Editing a nanobody against a putative bacterial N-acetyltransferase

The surface this nanobody covered in the models was a loop of a putative bacterial N-acetyltransferase, together with the edge of the strands beside it. It offered a mix of hydrophobic side chains and exposed backbone. All structures and binding effects described here were computed, and none of the binders was ever made or assayed.

Target sequence: MRIIHTDGKDKRFENLCCELDKYLNNIIGEEKQQDQYNRYNTLEDIHDVILITDKSDVLACGGFKRYDEFTAEVKRVYVKENARRHGLGKTVMDEIEKVALKKGYKNLILETGRALKGAQKMYRKLGFEVINNFGQYIGNDESICMKKII

Starting nanobody: QVKLEESGGGSVQTGGSLRLTCAASGRTSSIYVMGWFRQAPGKEREFVSGIEWRNGGAGYADSVKGRFTISRDNAKNTVDLQMNSLKPEDTAIYYCAASRRPYGSIKPEDWDYWGQGTQVTVSS

Predicted starting complex, target first:
């Protein structure tokens, strides 16, 4: 198993993001998939991407982009269904934290869906706390925003 | 330390448009988020829209999405609220607000500075 640091132009990352979108559509419904269309067009804005691979298989991903001078926003965290139960979500987030800290960030923020209870539980276990919504999520009751001081 | 002054309120008929402007003065470098709240007679002050001062990220209450647009002009230290397709339910006093916190809130008590309000009246 290997941890790879790459960027948003990586085709492996793009392919996993397509899988994530299918997964979210099955949980949240097609209407919210359509609302996320514009975010999909900004994968190239995610300059720091972590992939977890096993030989040629890409099992998990996550990335971050700059929110402000001291805060990075975590984006597109996904673990393939058949690779779950091996702590890969924690592994991705730990590596994101290491890279973000090395780049001078003091905080990580993220948004997750209110319906995504598993993700919320994982982030709480990793030390994230609920905050008021930021950016485009301001005023959106279907979004839960969280922050970790690193 | 920060003063907020609203303008652009008035009366319009249903379906009409108004543009509100909020001018910020004083120590505006401390502002992270600006926004608009409104208060109809007999109701509590409610969030309408907010915009992040540096990043331009903007959010809206569900009741105004698609009809209202918030924008900022950092050179003029202003925030505008373009209100289109106005309904009688939009009748309220509209307040500009600013926060020294980096993230927006729908709770009025989380905002540090307030304007005096401007009346918007939408007639049938």
């Amino acid at each position: 198993m290997r941890i790879i640091h790459t960027d948003g132009k990586d085709k492996r990352f793009e392919n996993l993001c397509c899988e994530l979108d299918k997964y979210l559509n099955n949980i949240i419904g097609e209407e919210k998939q359509q609302d996320q269309y514009n975010r999909y067009n900004t994968l190239e804005d995610i300059h720091d991407v972590i992939l977890i691979t096993d030989k040629s298989d890409v099992l998990a991903c996550g990335g971050f982009k700059r929110y402000d001078e001291f805060t990075a926003e975590v984006k597109r965290v996904y673990v393939k269904e058949n690779a779950r139960r091996h702590g890969l979500g924690k592994t991705v987030m730990d590596e994101i934290e290491k890279v973000a800290l090395k780049k001078g960030y003091k905080n990580l923020i993220l948004e997750t869906g209110r319906a995504l209870k598993g993700a919320q539980k994982m982030y709480r276990k990793l030390g994230f706390e609920v905050i008021n919504n930021f950016g485009q999520y301001i005023g959106n009751d279907e979004s839960i925003c969280m922050k970790k001081i690193i | 330390q920060v003063k907020l002054e609203e303008s652009g309120g008035g009366s319009v008929q249903t379906g009409g448009s108004l543009r509100l402007t909020c001018a910020a003065s004083g120590r505006t470098s401390s502002i992270y988020v600006m926004g608009w709240f409104r208060q109809a007679p007999g109701k509590e002050r409610e969030f309408v829209s907010g915009i992040e001062w540096r990043n331009g990220g903007a959010g809206y209450a569900d009741s105004v999405k698609g009809r209202f647009t918030i924008s900022r002009d950092n050179a003029k230290n202003t925030v505008d609220l373009q209100m289109n397709s106005l309904k009688p339910e939009d009748t309220a006093i509209y307040y500009c607000a600013a926060s020294r916190r980096p993230y927006g809130s729908i709770k009025p008590e989380d905002w540090d500075y307030w304007g005096q309000g401007t009346q918007v009246t939408v007639s049938s």

Numbering runs sequentially along each chain and follows no antibody scheme. At the start, the nanobody's framework residue F47 rested on target I138 and G139, and Y60 made a backbone-to-backbone hydrogen bond with I138. In CDR2, E52 lay against target Y67 and I138 and hydrogen-bonded to Y67 and the G135 backbone, while R54 formed a salt bridge with target D68. In CDR3, Y103 leaned on target Y67, I131, N132 and F134, and G104 paired its backbone with that of N133. Every edit below was made to the nanobody, and each candidate was compared with the incumbent, the best design up to that point.

The first candidate combined R54K and Y103W and was predicted to weaken binding. It could not be placed reliably on the target, so there were no new contacts to inspect. Lysine kept the charge that had paired with target D68 but offered fewer hydrogen-bonding options, and tryptophan put a larger ring beside target I131 and F134. Either could have been responsible.

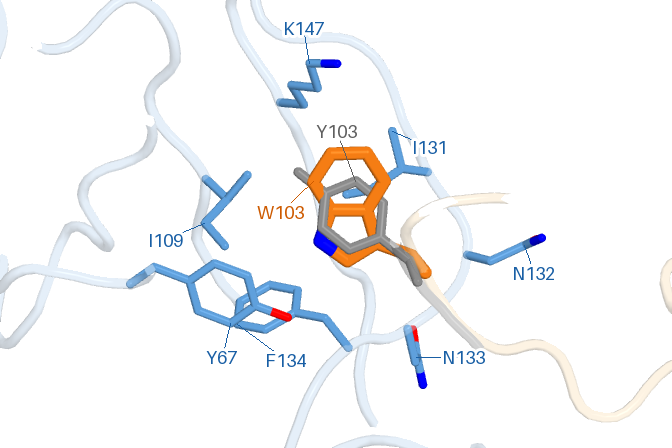
Y103W near target Y67, I131 and F134, with the old side chain in gray, the new one in orange and target residues in blue. Only one of the repeated predictions is pictured each time, with dashes for its possible hydrogen bonds; the text follows the consensus of the predictions, so the two can differ.

With P102L and Y103F, predicted affinity fell. Again the complex was uncertain. P102 had made no lasting contact with the target, though proline may have helped shape CDR3, and phenylalanine kept the ring at 103 while dropping its hydroxyl. The two effects could not be separated.

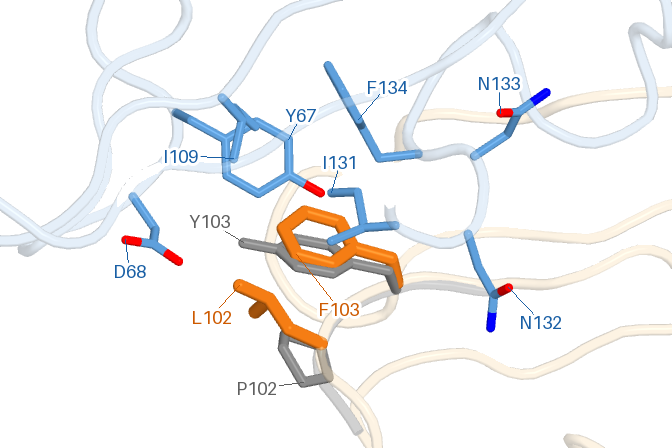
Y103F and P102L, shown with target Y67, I131, N132 and F134.

G59F, in CDR2, was expected to reduce affinity sharply. The glycine had only brushed target G135, Q136 and I138, and with phenylalanine there the model found no convincing arrangement. A residue that close to the loop, and next to the Y60 backbone bond, may have had no room for a ring.

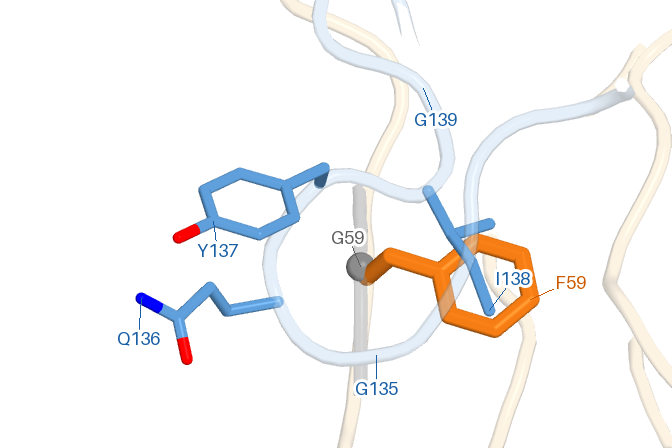
G59F laid onto the earlier design's pose, beside target G135, Q136 and I138.

G59E was predicted to be very damaging. The glycine's light contact with the target loop again gave way to an unresolved complex. Since an aromatic and an acidic side chain had fared alike, the likely problem was having a side chain there at all, whether through crowding or lost backbone freedom.

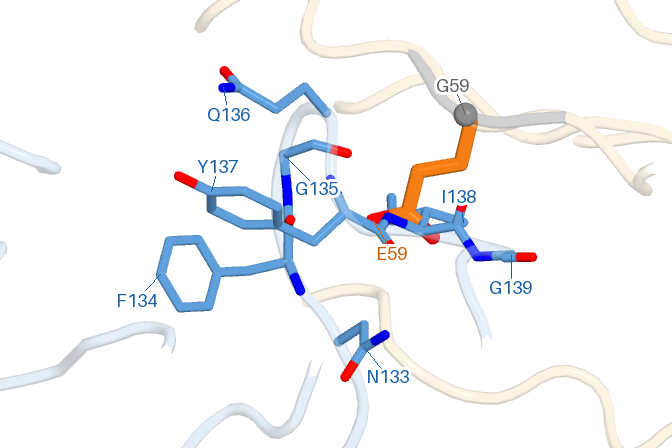
G59E superimposed on the earlier pose, with the target loop from N133 to G139.

One position earlier, A58H was predicted to strengthen binding. Alanine had grazed target G135 and Q136, and histidine extended that faint contact to I138. The larger side chain may have covered the loop a little better, but the contacts explained the gain poorly, especially as the salt bridge from R54 to target D68 disappeared. This candidate became the incumbent.

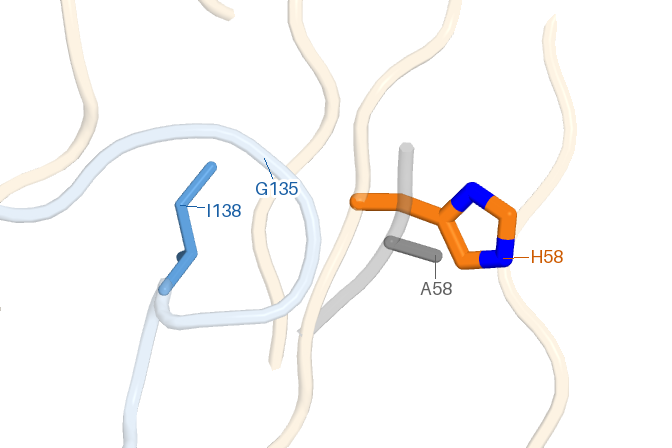
A58H next to target G135 and I138.

The pair V33I and I106T was expected to enhance affinity. In CDR1, V33 had had no consistent contact, whereas the slightly longer isoleucine just reached target I138. In CDR3, I106 had sat against target G139, and the smaller, more polar threonine touched it only lightly. Around target Y67, the nanobody's N55 lost its packing while Y103 settled against the ring. Neither edit could be credited alone, and both were carried forward.

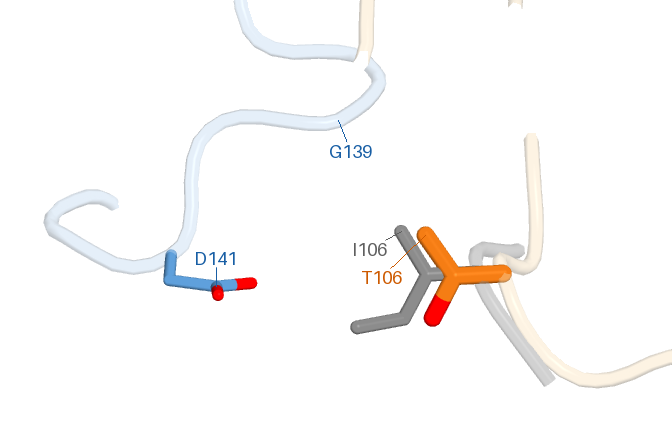
I106T with target G139 and D141.

Predicted affinity rose substantially with I31L and G104T. Position 31 made no sustained contact as either residue. Threonine at 104 gave up the glycine's backbone hydrogen bond to target N133 and merely skimmed N132 and N133. The gains appeared next door: Y32 hydrogen-bonded to target Y67, Y103 traded its packing against N132 for a backbone hydrogen bond to it, and S105 came to rest on N132. That suggested the edits had reseated CDR1 and CDR3, though their shares were unknown. The incumbent now held both.

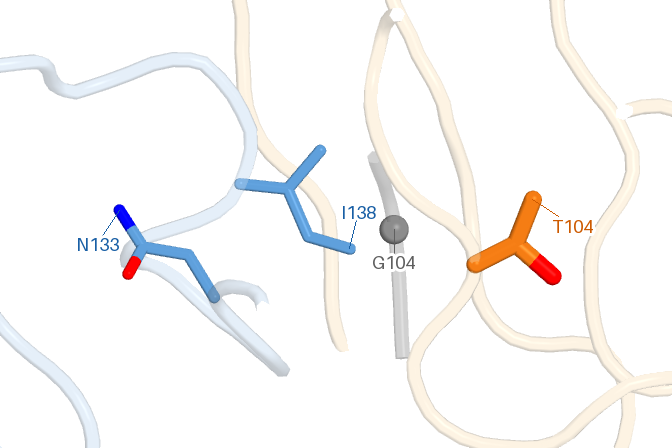
G104T alongside target N133 and I138.

Y103W together with S105P was predicted to weaken binding greatly. In the incumbent, Y103 lay against target Y67, I109, I131, F134 and K147. Tryptophan kept all of these except Y67, and kept the backbone bond to N132, while proline met N132 as serine had. The nanobody's E52 also stopped packing against Y67. Loosening around that target tyrosine was a plausible cause, although a proline-stiffened CDR3 could have contributed as much as the larger ring.

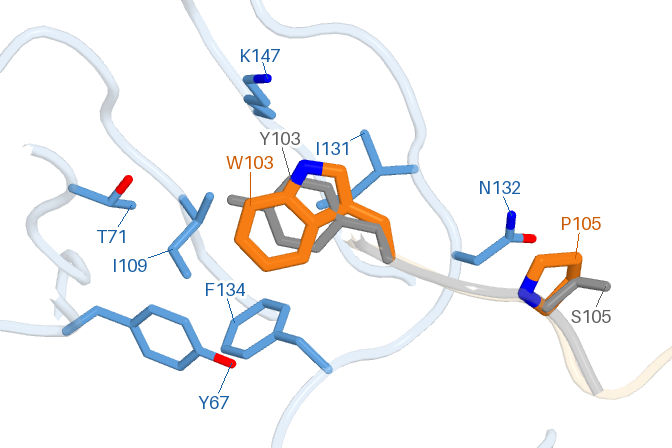
Y103W and S105P among target Y67, I109, I131, N132, F134 and K147.

A candidate carrying G50Q and G59R was expected to reduce affinity severely. Both glycines had been in slight contact with target I138, and G59 with G135 and Q136 as well. No dependable binding geometry emerged with two long side chains in their place. This fitted the earlier results at 59 but said little about 50 by itself.

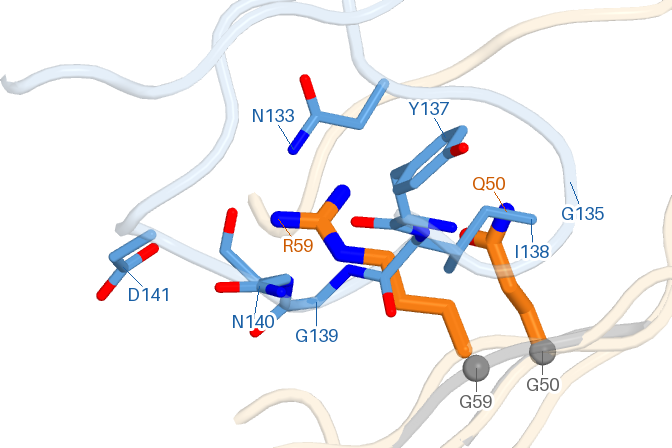
G59R and G50Q overlaid on the earlier pose, near target G135, I138 and G139.

Y32R with G57A was predicted to be highly damaging. Y32 had supplied a hydrogen bond to target Y67, G57 had skirted G135 and I138, and the edited nanobody could not be positioned with confidence. A flexible, charged arginine may have been a poor stand-in for the tyrosine, or even a methyl group may have disturbed the CDR2 turn.

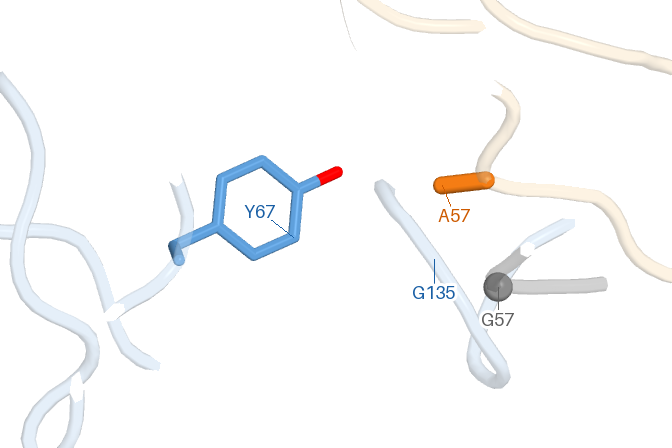
G57A with target Y67 and G135.

For G50R plus Y103G, predicted affinity dropped steeply. The model did not settle on a complex. Glycine at 103 removed the ring that had spanned target Y67, I109, I131, F134 and K147, while arginine added bulk and charge close to I138. Each was a reasonable explanation on its own.

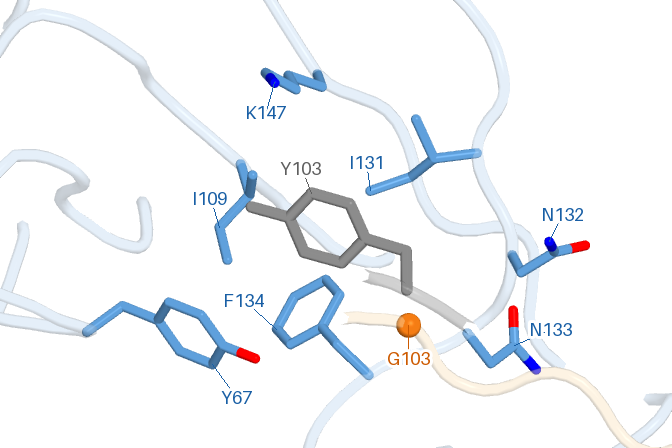
Y103G placed on the earlier pose, facing target Y67, I109, I131, F134 and K147.

G59T and S105F were together expected to weaken binding considerably. Threonine put a branched side chain against the target loop, and phenylalanine replaced the small serine that had fitted against target N132. The resulting placement was unreliable. The history at 59 made threonine a suspect, but it did not clear phenylalanine.

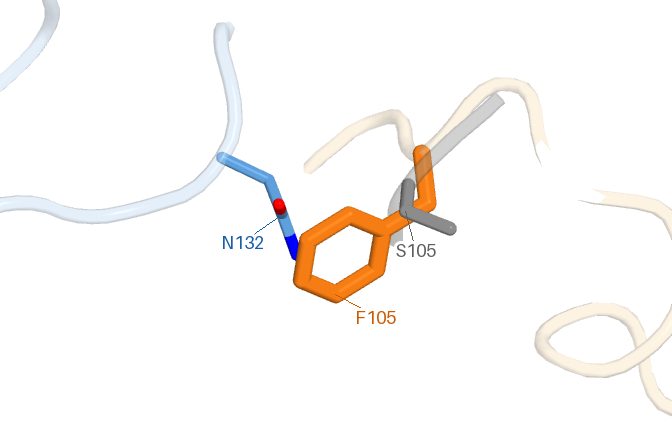
S105F mapped onto the earlier pose, next to target N132.

The single edit T106S was predicted to reduce affinity. Without threonine's methyl group, the slight contact with target G139 vanished. S105 also came away from target N132, which Y103 packed against instead. The branched side chain probably helped hold this end of CDR3 in place despite contributing little surface.

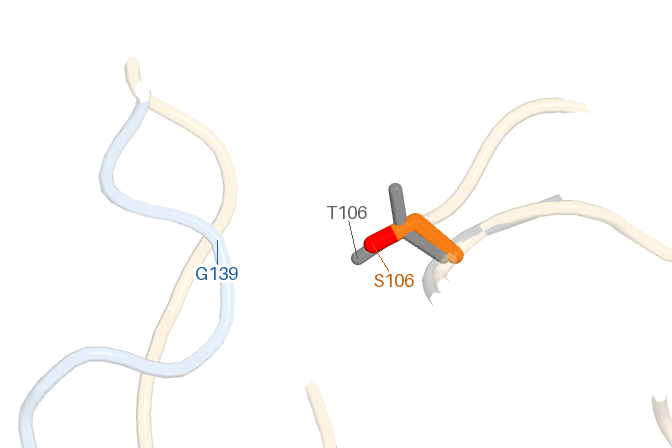
T106S beside target G139.

Binding was predicted to be much weaker with G50S and T106Y. The original residues had made glancing contacts with target I138 and G139, respectively, and the candidate yielded no trustworthy complex. Tyrosine may have been too large for the space by G139, or serine too much at 50. Every replacement of G50 had come with another edit, so the case for glycine there stayed circumstantial.

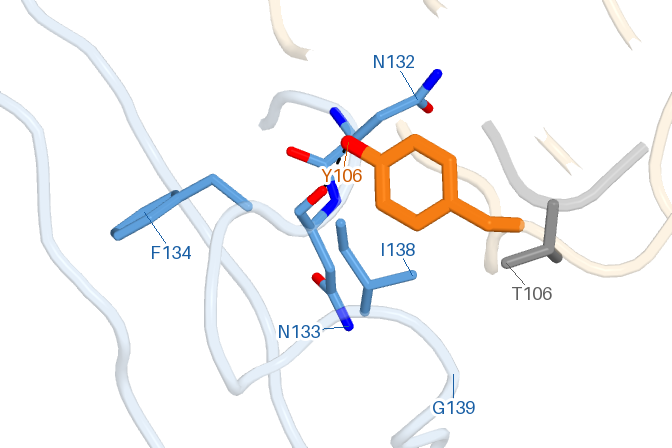
T106Y near target N132, N133, F134, I138 and G139.

H58T was expected to lower affinity by a wide margin. Threonine kept the same faint contacts with target G135 and Q136 that histidine had in the incumbent, but the hydrogen bond from Y32 to target Y67 was lost. Histidine had now outperformed both alanine and threonine, perhaps by influencing how the nanobody sat. Its direct contacts did not account for so large a difference.

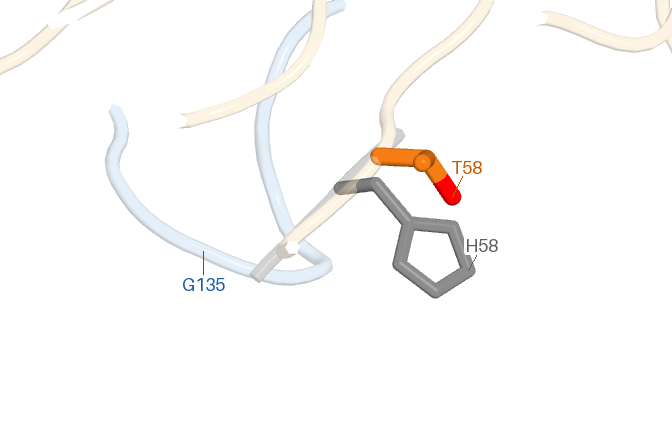
H58T next to target G135.

Y103R was predicted to be severely damaging. The tyrosine's contacts with target Y67, I109, I131, F134 and K147 gave way to a complex the model could not define. Arginine was long enough to reach, but it lacked an aromatic ring for this largely hydrophobic patch and may have brought a positive charge too near K147. Here the loss could be assigned to position 103 alone.

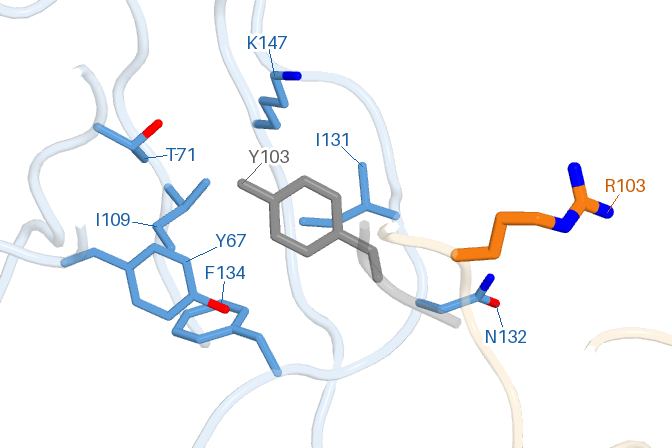
Y103R set onto the earlier pose, among target Y67, I109, I131, F134 and K147.

The best design overall was the incumbent carrying I31L, V33I, A58H, G104T and I106T. It was predicted to bind far more strongly than the starting nanobody, and its interface was modelled with confidence.

Final nanobody: QVKLEESGGGSVQTGGSLRLTCAASGRTSSLYIMGWFRQAPGKEREFVSGIEWRNGGHGYADSVKGRFTISRDNAKNTVDLQMNSLKPEDTAIYYCAASRRPYTSTKPEDWDYWGQGTQVTVSS

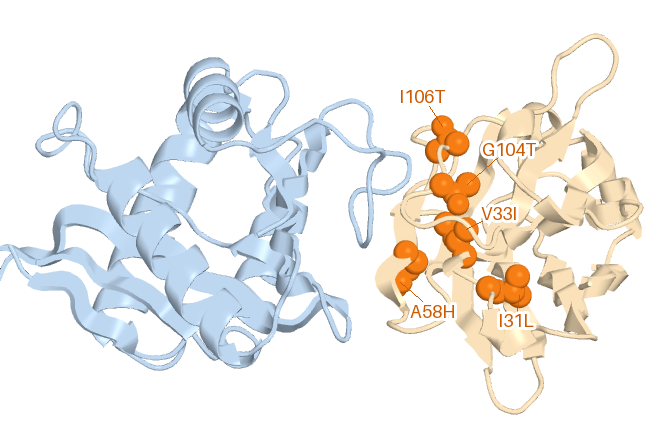
The whole final complex, with the target in pale blue, the nanobody in pale orange and side chains that differ from the start as orange spheres.

For this target, the predictions favored a tyrosine at binder position 103, lying across target Y67, I109, I131, F134 and K147 and making a backbone hydrogen bond to N132. They also favored polar partners around target Y67: binder Y32 and E52 hydrogen-bonded to it, and N55 to its backbone. Along the target loop, E52 reached the G135 backbone, aromatic F47 covered I138 and G139, Y60 paired backbones with I138, and the small S105 fitted against N132. F47, E52, N55 and Y60 were never edited, so their importance rested on contacts alone.

Around that core, the predictions preferred glycine at 59, histidine at 58, and threonine over serine at 106, with L31, I33 and T104 supported only as parts of paired edits. The salt bridge to target D68 appeared dispensable. The clearest things to avoid were a side chain at 59 and arginine in place of the ring at 103. Other replacements of Y103, changes to Y32, G50, G57 or S105, and a large ring at 106 were also disfavored, though only in combination.